# Editing a nanobody against GroES

The target was the bacterial co-chaperonin GroES: MKFRPLHDRVVVRRIESEEKTKGGIIIPDTAKEKPQEGEVVAVGPGARDEQGRVNALDVKAGDRVLFGKWSGTEVKIDGQDLLIMKESDIMGVVAL

The starting nanobody was: QVQLVESGGGLVQAGGSLRLSCAASGFTVSTQSTHWYRQAPGKEREWVAAINNRRGATHYADSVKGRFTISRDNAKNTVYLQMNSLKPEDTAVYYCNVPLTIDNVLEGAYWGQGTQVTVSA

Predicted starting complex, target first:
């Protein structure tokens, strides 16, 4: 399925997959509130400002990013779990 | 036509090594992020490793860190997964995967057919 993100939207793949603790114990809620990490898959062209200019995003495909646990909308594209979020949902880019 | 073909799987004893290959056609591997996933019978598919489309930065699941190495040969348009110190728990079908992005459009997420890795005790 072909997908082109609009405006300041970003397609992200979550990199870190949390497993249950050894023995199947459920991870406490405080651990679940930590930022999530992902890889940027695609970016929109940018949001329009009040003058109608398109302002490009500060992230690009391949960037590793941190975002809030409750950020973005989950989608499945061609069997892959992805997130669609706004640039403002991204806390920052992790240096490589 | 975009195509990914895995090879290099097989039967190996615990402690042994294998190198998997993901040969790509229809796109240039250095322009995309490539991932390895694995799926054991009766389990959900799990992410294993990735090599980034930009500087070639690599990332690994905690369960394989220090044992597996992902790499890329741009001349052969191929991504590798070197698997050392193999354990029976590494037994799975291994898949390569590319969320193909051209000009900021996700063209699709592509998967290979998979290659079986079996690690005997």
């Amino acid at each position: 399925m072909k997908f082109r993100p609009l405006h300041d939207r970003v397609v992200v793949r979550r990199i870190e997959s949390e497993e249950k603790t050894k023995g199947g114990i459920i991870i406490p809620d405080t651990a679940k509130e930590k930022p999530q990490e992902g890889e940027v898959v695609a970016v929109g062209p940018g949001a329009r400002d009040e003058q109608g200019r398109v302002n490009a995003l500060d992230v690009k495909a391949g960037d590793r990013v941190l975002f809030g646990k409750w950020s973005g909308t989950e989608v499945k594209i061609d069997g892959q779990d992805l997130l669609i979020m706004k640039e403002s949902d991204i806390m920052g880019v992790v240096a490589l | 036509q975009v195509q990914l073909v895995e090879s290099g799987g097989g039967l190996v004893q615990a402690g042994g090594s294998l190198r998997l290959s993901c040969a790509a056609s229809g796109f240039t591997v250095s322009t995309q992020s490539t991932h390895w996933y694995r799926q054991a019978p009766g389990k959900e598919r799990e992410w294993v490793a990735a090599i980034n489309n930009r500087r070639g930065a690599t990332h690994y699941a905690d369960s394989v860190k220090g044992r597996f190495t992902i790499s890329r040969d741009n001349a052969k348009n191929t991504v590798y997964l070197q698997m050392n110190s193999l354990k029976p728990e590494d037994t799975a079908v291994y898949y390569c995967n590319v969320p193909l992005t051209i000009d900021n459009v996700l063209e699709g997420a592509y998967w290979g057919q998979g290659t079986q890795v079996t690690v005997s005790a």

The site ran across the target's strands and loops, combining hydrophobic residues such as Phe3, Val41 and Ile77 with charged ones such as Lys2, Arg13, Glu39 and Arg64. The nanobody met it with all three CDRs and some framework.

All structures and binding effects here were computed, and only experiments could confirm them. Numbering is sequential along each chain, with no antibody scheme. Edits are always in the nanobody, and "the parent" means the best design up to that point.

## 1. N104G, E107L, A109S

In CDR3, Asn104 lay against the target's Val43, Glu107 formed a salt bridge with Lys2, and Ala109 touched Gln80 while its backbone hydrogen-bonded to Asp78. Predicted affinity was essentially unchanged, so the starting design remained the parent.

Gly104 made a backbone hydrogen bond with Val43, Ser109 added a hydrogen bond to Gln80, and Leu107 still rested on Lys2. Either the salt bridge was worth little or the new bonds offset its loss.

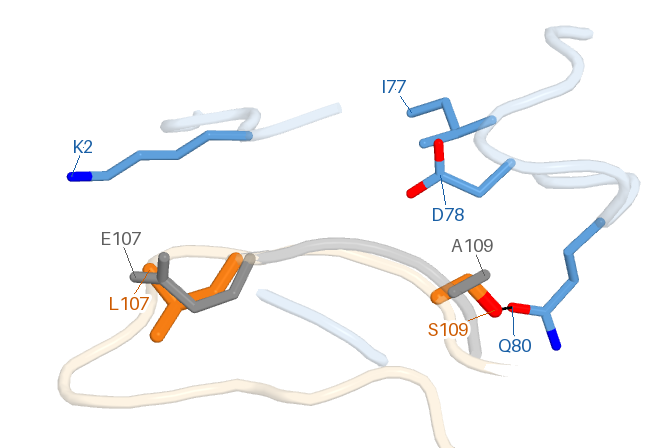
A109S and E107L near the target's Lys2, Asp78 and Gln80, with old side chains gray, new ones orange and target residues blue. The close-ups each come from a single predicted structure, whose polar contacts are dashed; some don't hold up in repeat predictions, and the text doesn't count them.

## 2. N53Y, T101I, G108L

Thr101 hydrogen-bonded to the backbone of the target's Val41 and touched Ala42. Asn53 only grazed Ala61 and Gly62, as Gly108 did Met1 and Asp78. The predicted effect was strongly negative.

No reliable binding pose emerged. All three edits added bulk, so crowding was plausible, though none could be singled out.

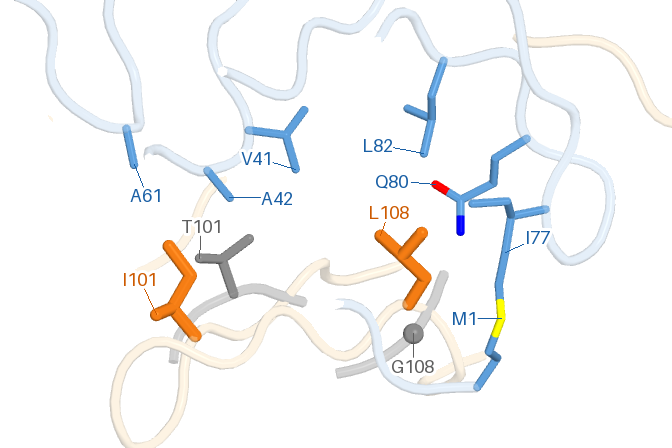
G108L and T101I with the target's Met1, Val41, Ala42 and Ile77.

## 3. A57G, P99M, A109N

Ala57 in CDR2 touched the target's Leu96, Pro99 sat on Val41, and Ala109 contacted Asp78 and Gln80. This design was predicted to bind much more tightly and became the parent.

Met99 reached beyond Val41 to Arg13, Gln80 and Leu82, suggesting that its long, flexible side chain filled space proline left empty. Asn109 lay against Asp78 and hydrogen-bonded to its backbone, while Gly57 made no lasting contact. The nanobody's Asn97 also switched its hydrogen bond from Gln80 to Arg13, and Asn104 gained one to Val43's backbone. The credit belonged to the combination.

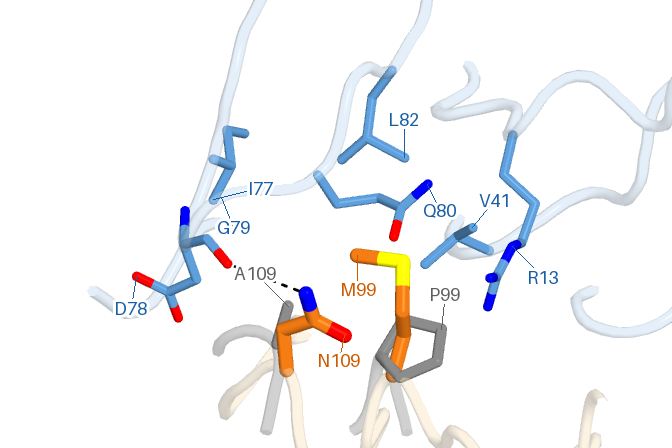
P99M and A109N among the target's Arg13, Val41, Asp78, Gln80 and Leu82.

## 4. R54Y, T58K, N97Y

Arg54 lay along the target's Lys60 and Gly62 and formed a salt bridge with Asp63. Thr58 skimmed Arg64 and Leu96, and Asn97 hydrogen-bonded to Arg13. The modelled interaction got much weaker.

Neither Tyr54 nor Lys58 held a steady contact, and Tyr97 leaned on Gln80 instead. Losing the polar links to Asp63 and Arg13 was the likely cost.

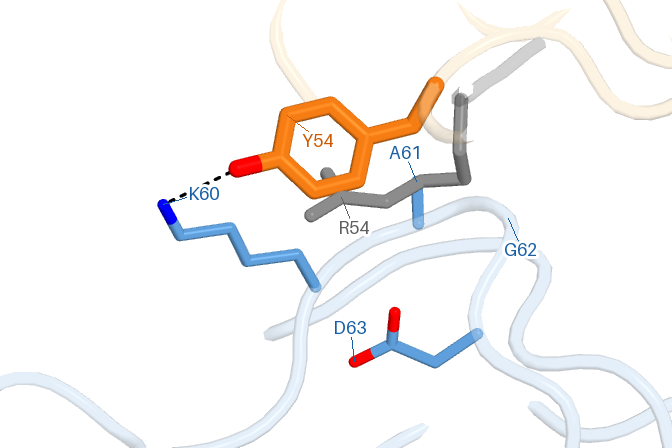
R54Y beside the target's Lys60, Gly62 and Asp63.

## 5. N52R, N104T, L106V

Asn52 and Asn104 hydrogen-bonded to the target's backbone at Gly62 and Val43, respectively. Leu106 paired backbones with Phe3 and nestled against Phe3 and Ile77. Predicted affinity fell sharply.

Arg52 kept its bond and reached Glu39 and Arg64, but Thr104 only brushed the surface. Val106 kept the backbone pairing without the packing, probably because it was too short for this hydrophobic patch.

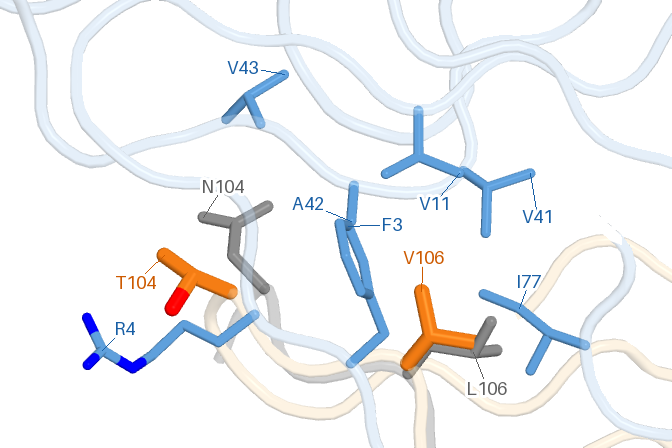
L106V and N104T near the target's Phe3, Val43 and Ile77.

## 6. V105I, E107R, N109H

Val105 rested on the target's Arg4, Glu107 paired with Lys2, and Asn109 held Asp78's backbone. The edits were computed to be highly unfavorable.

Ile105 added contact with Lys2 and His109 kept the backbone bond. Arg107, however, put a positive charge beside Lys2, making repulsion a reasonable suspect. The nanobody's Asn104 also lost its bond to Val43.

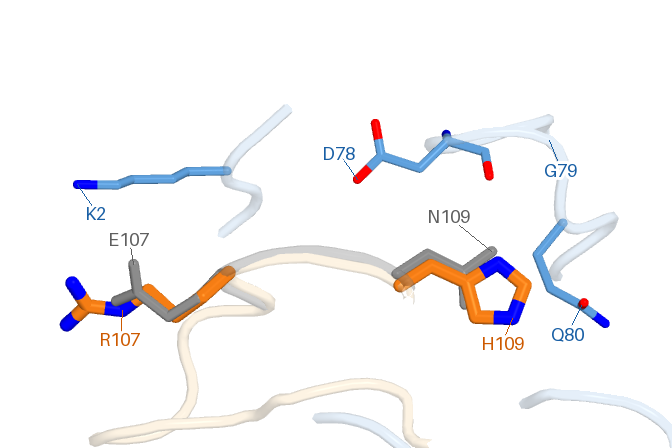
N109H and E107R with the target's Lys2, Asp78 and Gln80.

## 7. N53H, M99P, N109A

Asn53 was at the fringe, near the target's Ala61 and Gly62. Met99 spanned Arg13, Val41, Gln80 and Leu82, and Asn109 lay against Asp78. With these two restored to their starting residues, the design was predicted to bind more weakly.

His53 stayed peripheral, Pro99 hardly reached Val41 and Gln80, and Ala109 bonded to Asp78 only through its own backbone. The nanobody's Asn97 and Asn104 lost their hydrogen bonds, although others formed elsewhere. This supported Met99 and Asn109 as a useful pair without separating them.

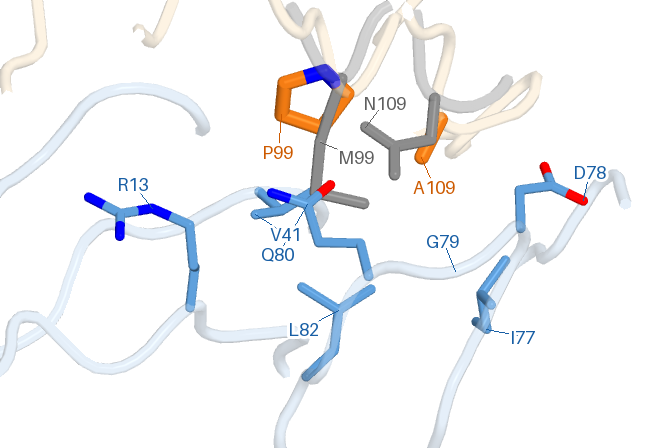
M99P and N109A near the target's Val41, Asp78, Gln80 and Leu82.

## 8. S33G, V105T, G108L

Ser33 in CDR1 hydrogen-bonded to the target's Glu39, Val105 touched Arg4, and Gly108 grazed Asp78. Predicted affinity dropped steeply.

The complex had no dependable pose. Glycine removed the hydroxyl that bonded to Glu39, and G108L had also been in design 2, hinting that the loop needed glycine's small size or flexibility.

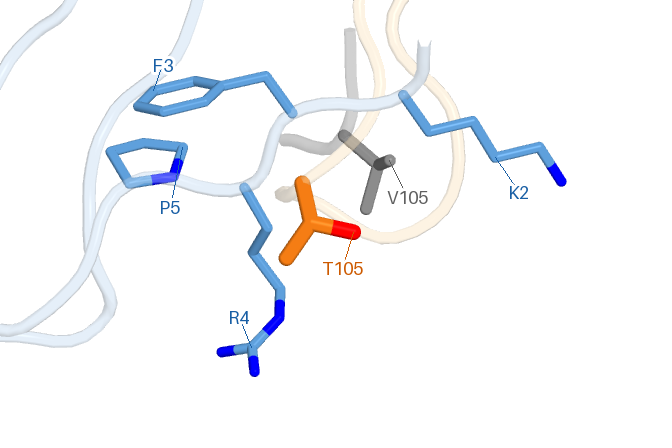
V105T, laid onto the parent's pose, beside the target's Lys2, Phe3 and Arg4.

## 9. S33L, H35L, R54G

Ser33 and His35 both hydrogen-bonded to the target's Glu39, His35 also touched Arg13, and Arg54 paired with Asp63. The predicted effect was negative and large.

No trustworthy pose was found. Leucine cannot hydrogen-bond through its side chain, so the edits likely left Glu39 without partners while also giving up the salt bridge.

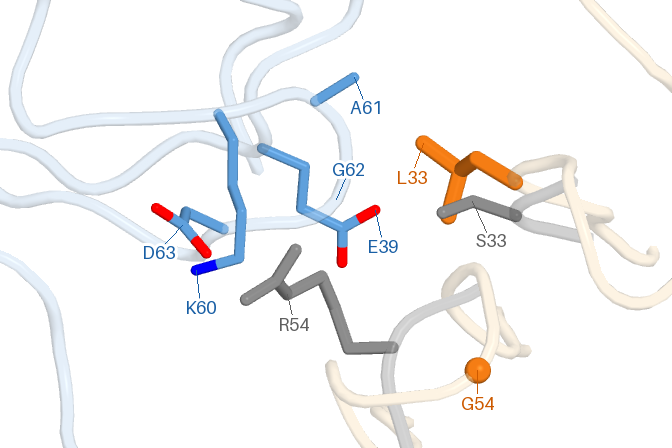
R54G and S33L with the target's Glu39, Lys60 and Asp63.

## 10. R54K, R55G, N97R

Arg54 paired with the target's Asp63, Arg55 just brushed Leu96, and Asn97 bonded to Arg13. This design was predicted to bind far more weakly.

Its placement was uncertain, leaving no contacts to interpret. Lysine preserved the charge at 54, but arginine at 97 may have been repelled by Arg13.

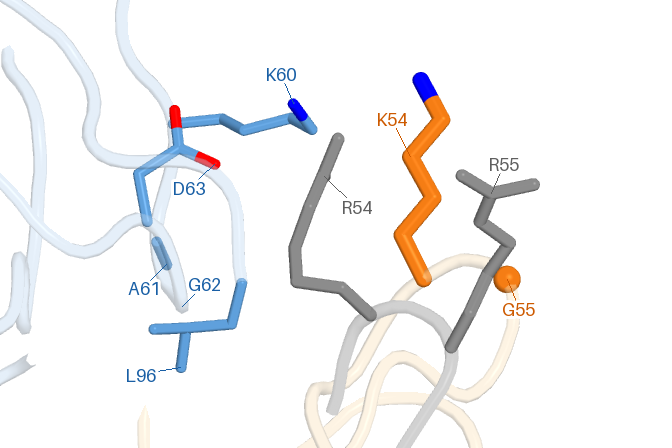
R54K and R55G near the target's Lys60, Asp63 and Leu96.

## 11. N53K, N97T, N109D

Asn53 made little contact, whereas Asn97 and Asn109 hydrogen-bonded to the target's Arg13 and the backbone of Asp78. The modelled interaction weakened greatly.

No convincing pose formed. Aspartate resembles asparagine in shape, but it would lose the amide hydrogen-bond donor and bring negative charge next to Asp78. Threonine may have been too short to reach Arg13.

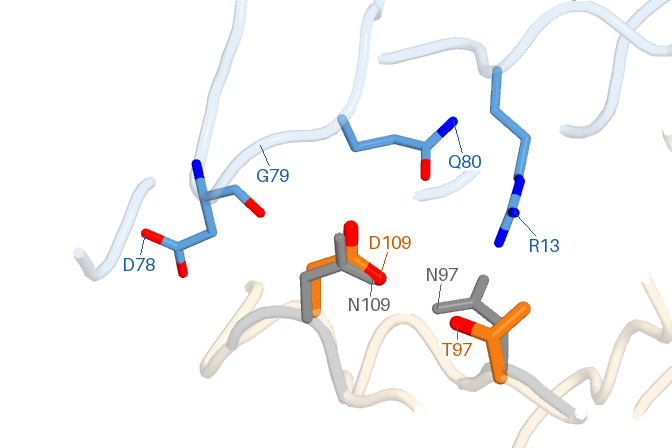
N109D and N97T, laid onto the parent's pose, near the target's Arg13 and Asp78.

## 12. H59K, L106E, G108K

His59 lay against the target's Arg64 and hydrogen-bonded to it, Leu106 sat on Phe3 and Ile77, and Gly108 skirted Asp78. The set was computed to be very unfavorable.

The pose could not be established. Plausible causes included a carboxylate in the hydrophobic patch, a lysine facing Arg64 and the loss of glycine at 108.

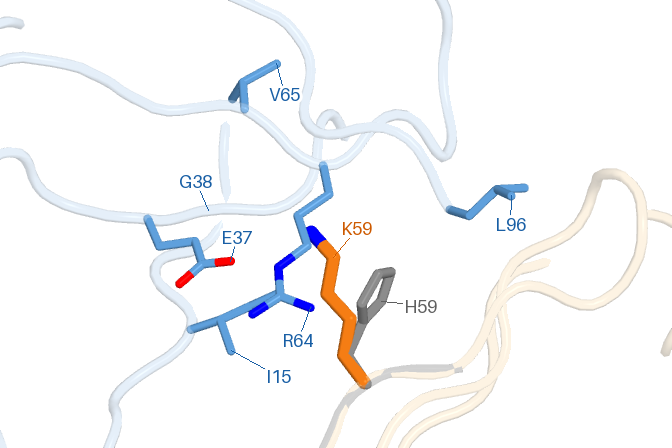
H59K, laid onto the parent's pose, near the target's Ile15 and Arg64.

## 13. R54M, V105L, L106Y

Arg54 formed the salt bridge with the target's Asp63, Val105 touched Arg4, and Leu106 contacted Phe3 and Ile77. Predicted affinity fell.

Leu105 spread over Lys2, Phe3 and Arg4, and Tyr106 added Val41 and a hydrogen bond to Asp78. Met54 had no stable partner, however, and the nanobody's Asn52 and His59 lost their hydrogen bonds. Loosening CDR2 may have outweighed the extra CDR3 contacts.

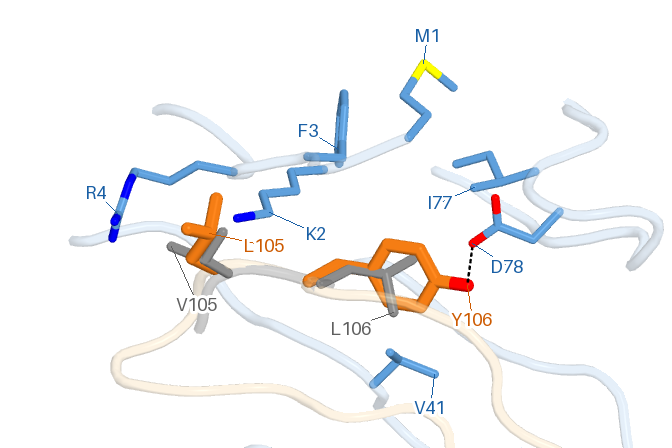
L106Y and V105L among the target's Lys2, Phe3, Arg4, Val41 and Asp78.

## 14. H35D, H59A, L106M

His35 engaged the target's Arg13 and Glu39, His59 engaged Arg64, and Leu106 lay on Phe3 and Ile77. The predicted effect was heavily negative.

Asp35 formed a salt bridge with Arg13, and Met106 reached Val11, Val41, Ala42 and Leu82 while leaving Ile77. But Ala59 scarcely met Arg64, and the bonds from the nanobody's positions 35, 97 and 104 to Glu39, Arg13 and Val43 were gone. The new contacts apparently could not replace that polar network.

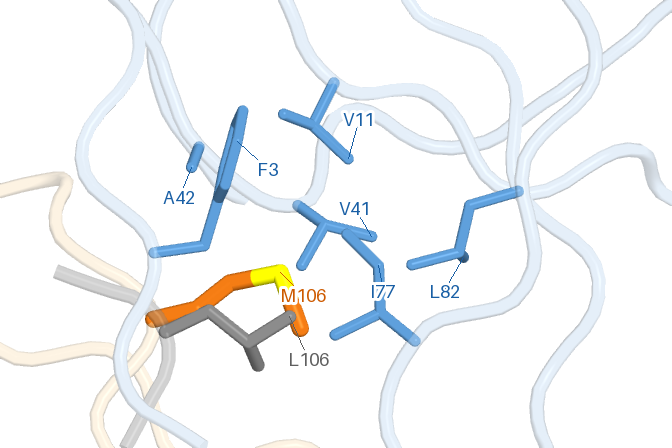
L106M with the target's Phe3, Val11, Val41, Ile77 and Leu82.

## 15. T101V, L106I, E107L

Thr101 hydrogen-bonded to the backbone of the target's Val41, Leu106 touched Phe3 and Ile77, and Glu107 paired with Lys2. The modelled interaction got stronger, and this design became the parent.

Ile106 kept leucine's contacts and added Val11 and Val41, so a better hydrophobic fit was a likely contributor, though it was never tested alone. Val101 made only glancing contact, and Leu107 rested on Lys2. Neither Thr101's hydrogen bond nor the salt bridge was needed in this combination.

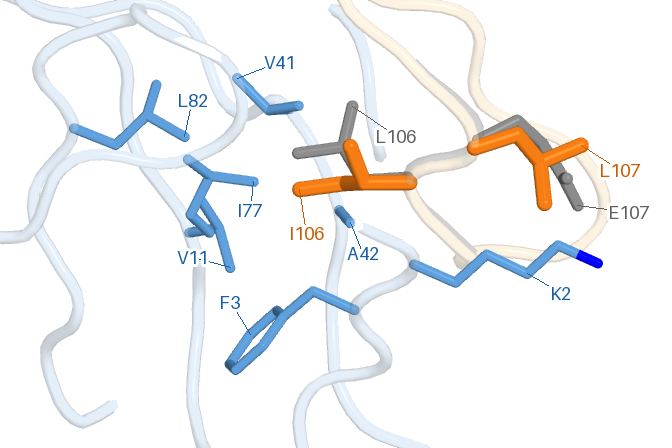
L106I and E107L among the target's Lys2, Phe3, Val11, Val41 and Ile77.

## 16. H59I, N97G, N109T

His59 rested on the target's Arg64, Asn97 bonded to Arg13, and Asn109 bonded to Asp78's backbone. The edits were computed to be unfavorable.

Ile59 touched Ile15 instead, Gly97 had no steady partner, and Thr109 bonded to Asp78 through its own backbone. The nanobody's His35 also lost its bond to Glu39 and Trp47 its contact with Ile15. Again, lost polar contacts were the probable cost.

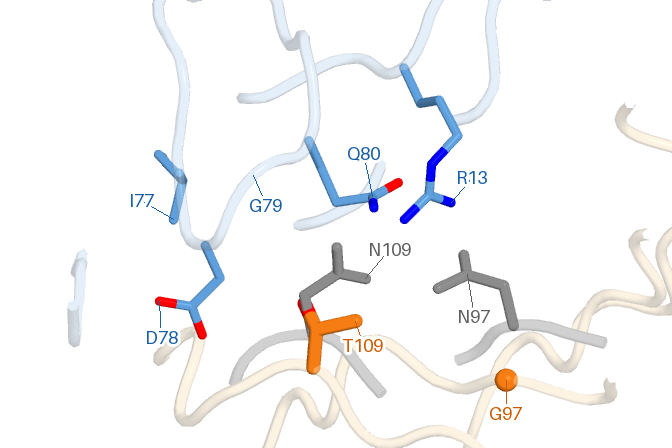
N109T and N97G near the target's Arg13, Asp78 and Gln80.

## The final design and what GroES wants

Design 15 was the best overall, with a confidently modelled interface and much higher predicted affinity than the start. It carried A57G, P99M, T101V, L106I, E107L and A109N: QVQLVESGGGLVQAGGSLRLSCAASGFTVSTQSTHWYRQAPGKEREWVAAINNRRGGTHYADSVKGRFTISRDNAKNTVYLQMNSLKPEDTAVYYCNVMLVIDNVILGNYWGQGTQVTVSA

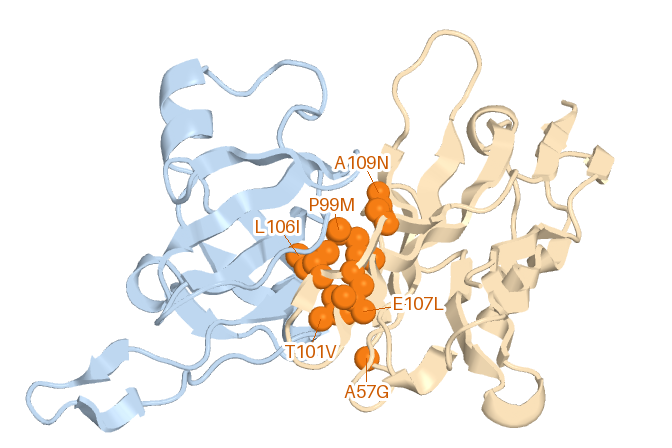
The whole final complex, with GroES pale blue, the nanobody pale orange and side chains that differ from the start as orange spheres.

The predictions favored a hydrophobic CDR3 anchor surrounded by polar contacts. At nanobody position 106, that meant isoleucine, paired with the backbone of the target's Phe3 and fitted against Phe3, Val11, Val41 and Ile77. At 99 it meant a long, flexible methionine reaching Gln80 and Leu82. Leucine was acceptable at 107, beside Lys2.

Around this anchor, the predictions favored small polar donors, Ser33 and His35, for the target's Glu39, and a neutral amide, Asn97, for Arg13. Asn52, Asn104 and Asn109 suited the target's backbone at Gly62, Val43 and Asp78. Arg54 supplied the positive charge for Asp63, and His59 covered Arg64. Every design that replaced Arg54, His59 or Asn97 was predicted to bind more weakly.

The predictions argued against placing like charges next to the target's Lys2, Arg13 or Asp78, shortening or charging position 106, and replacing Gly108 with a large side chain. Since edits always came in groups, these preferences remain inferences about individual positions.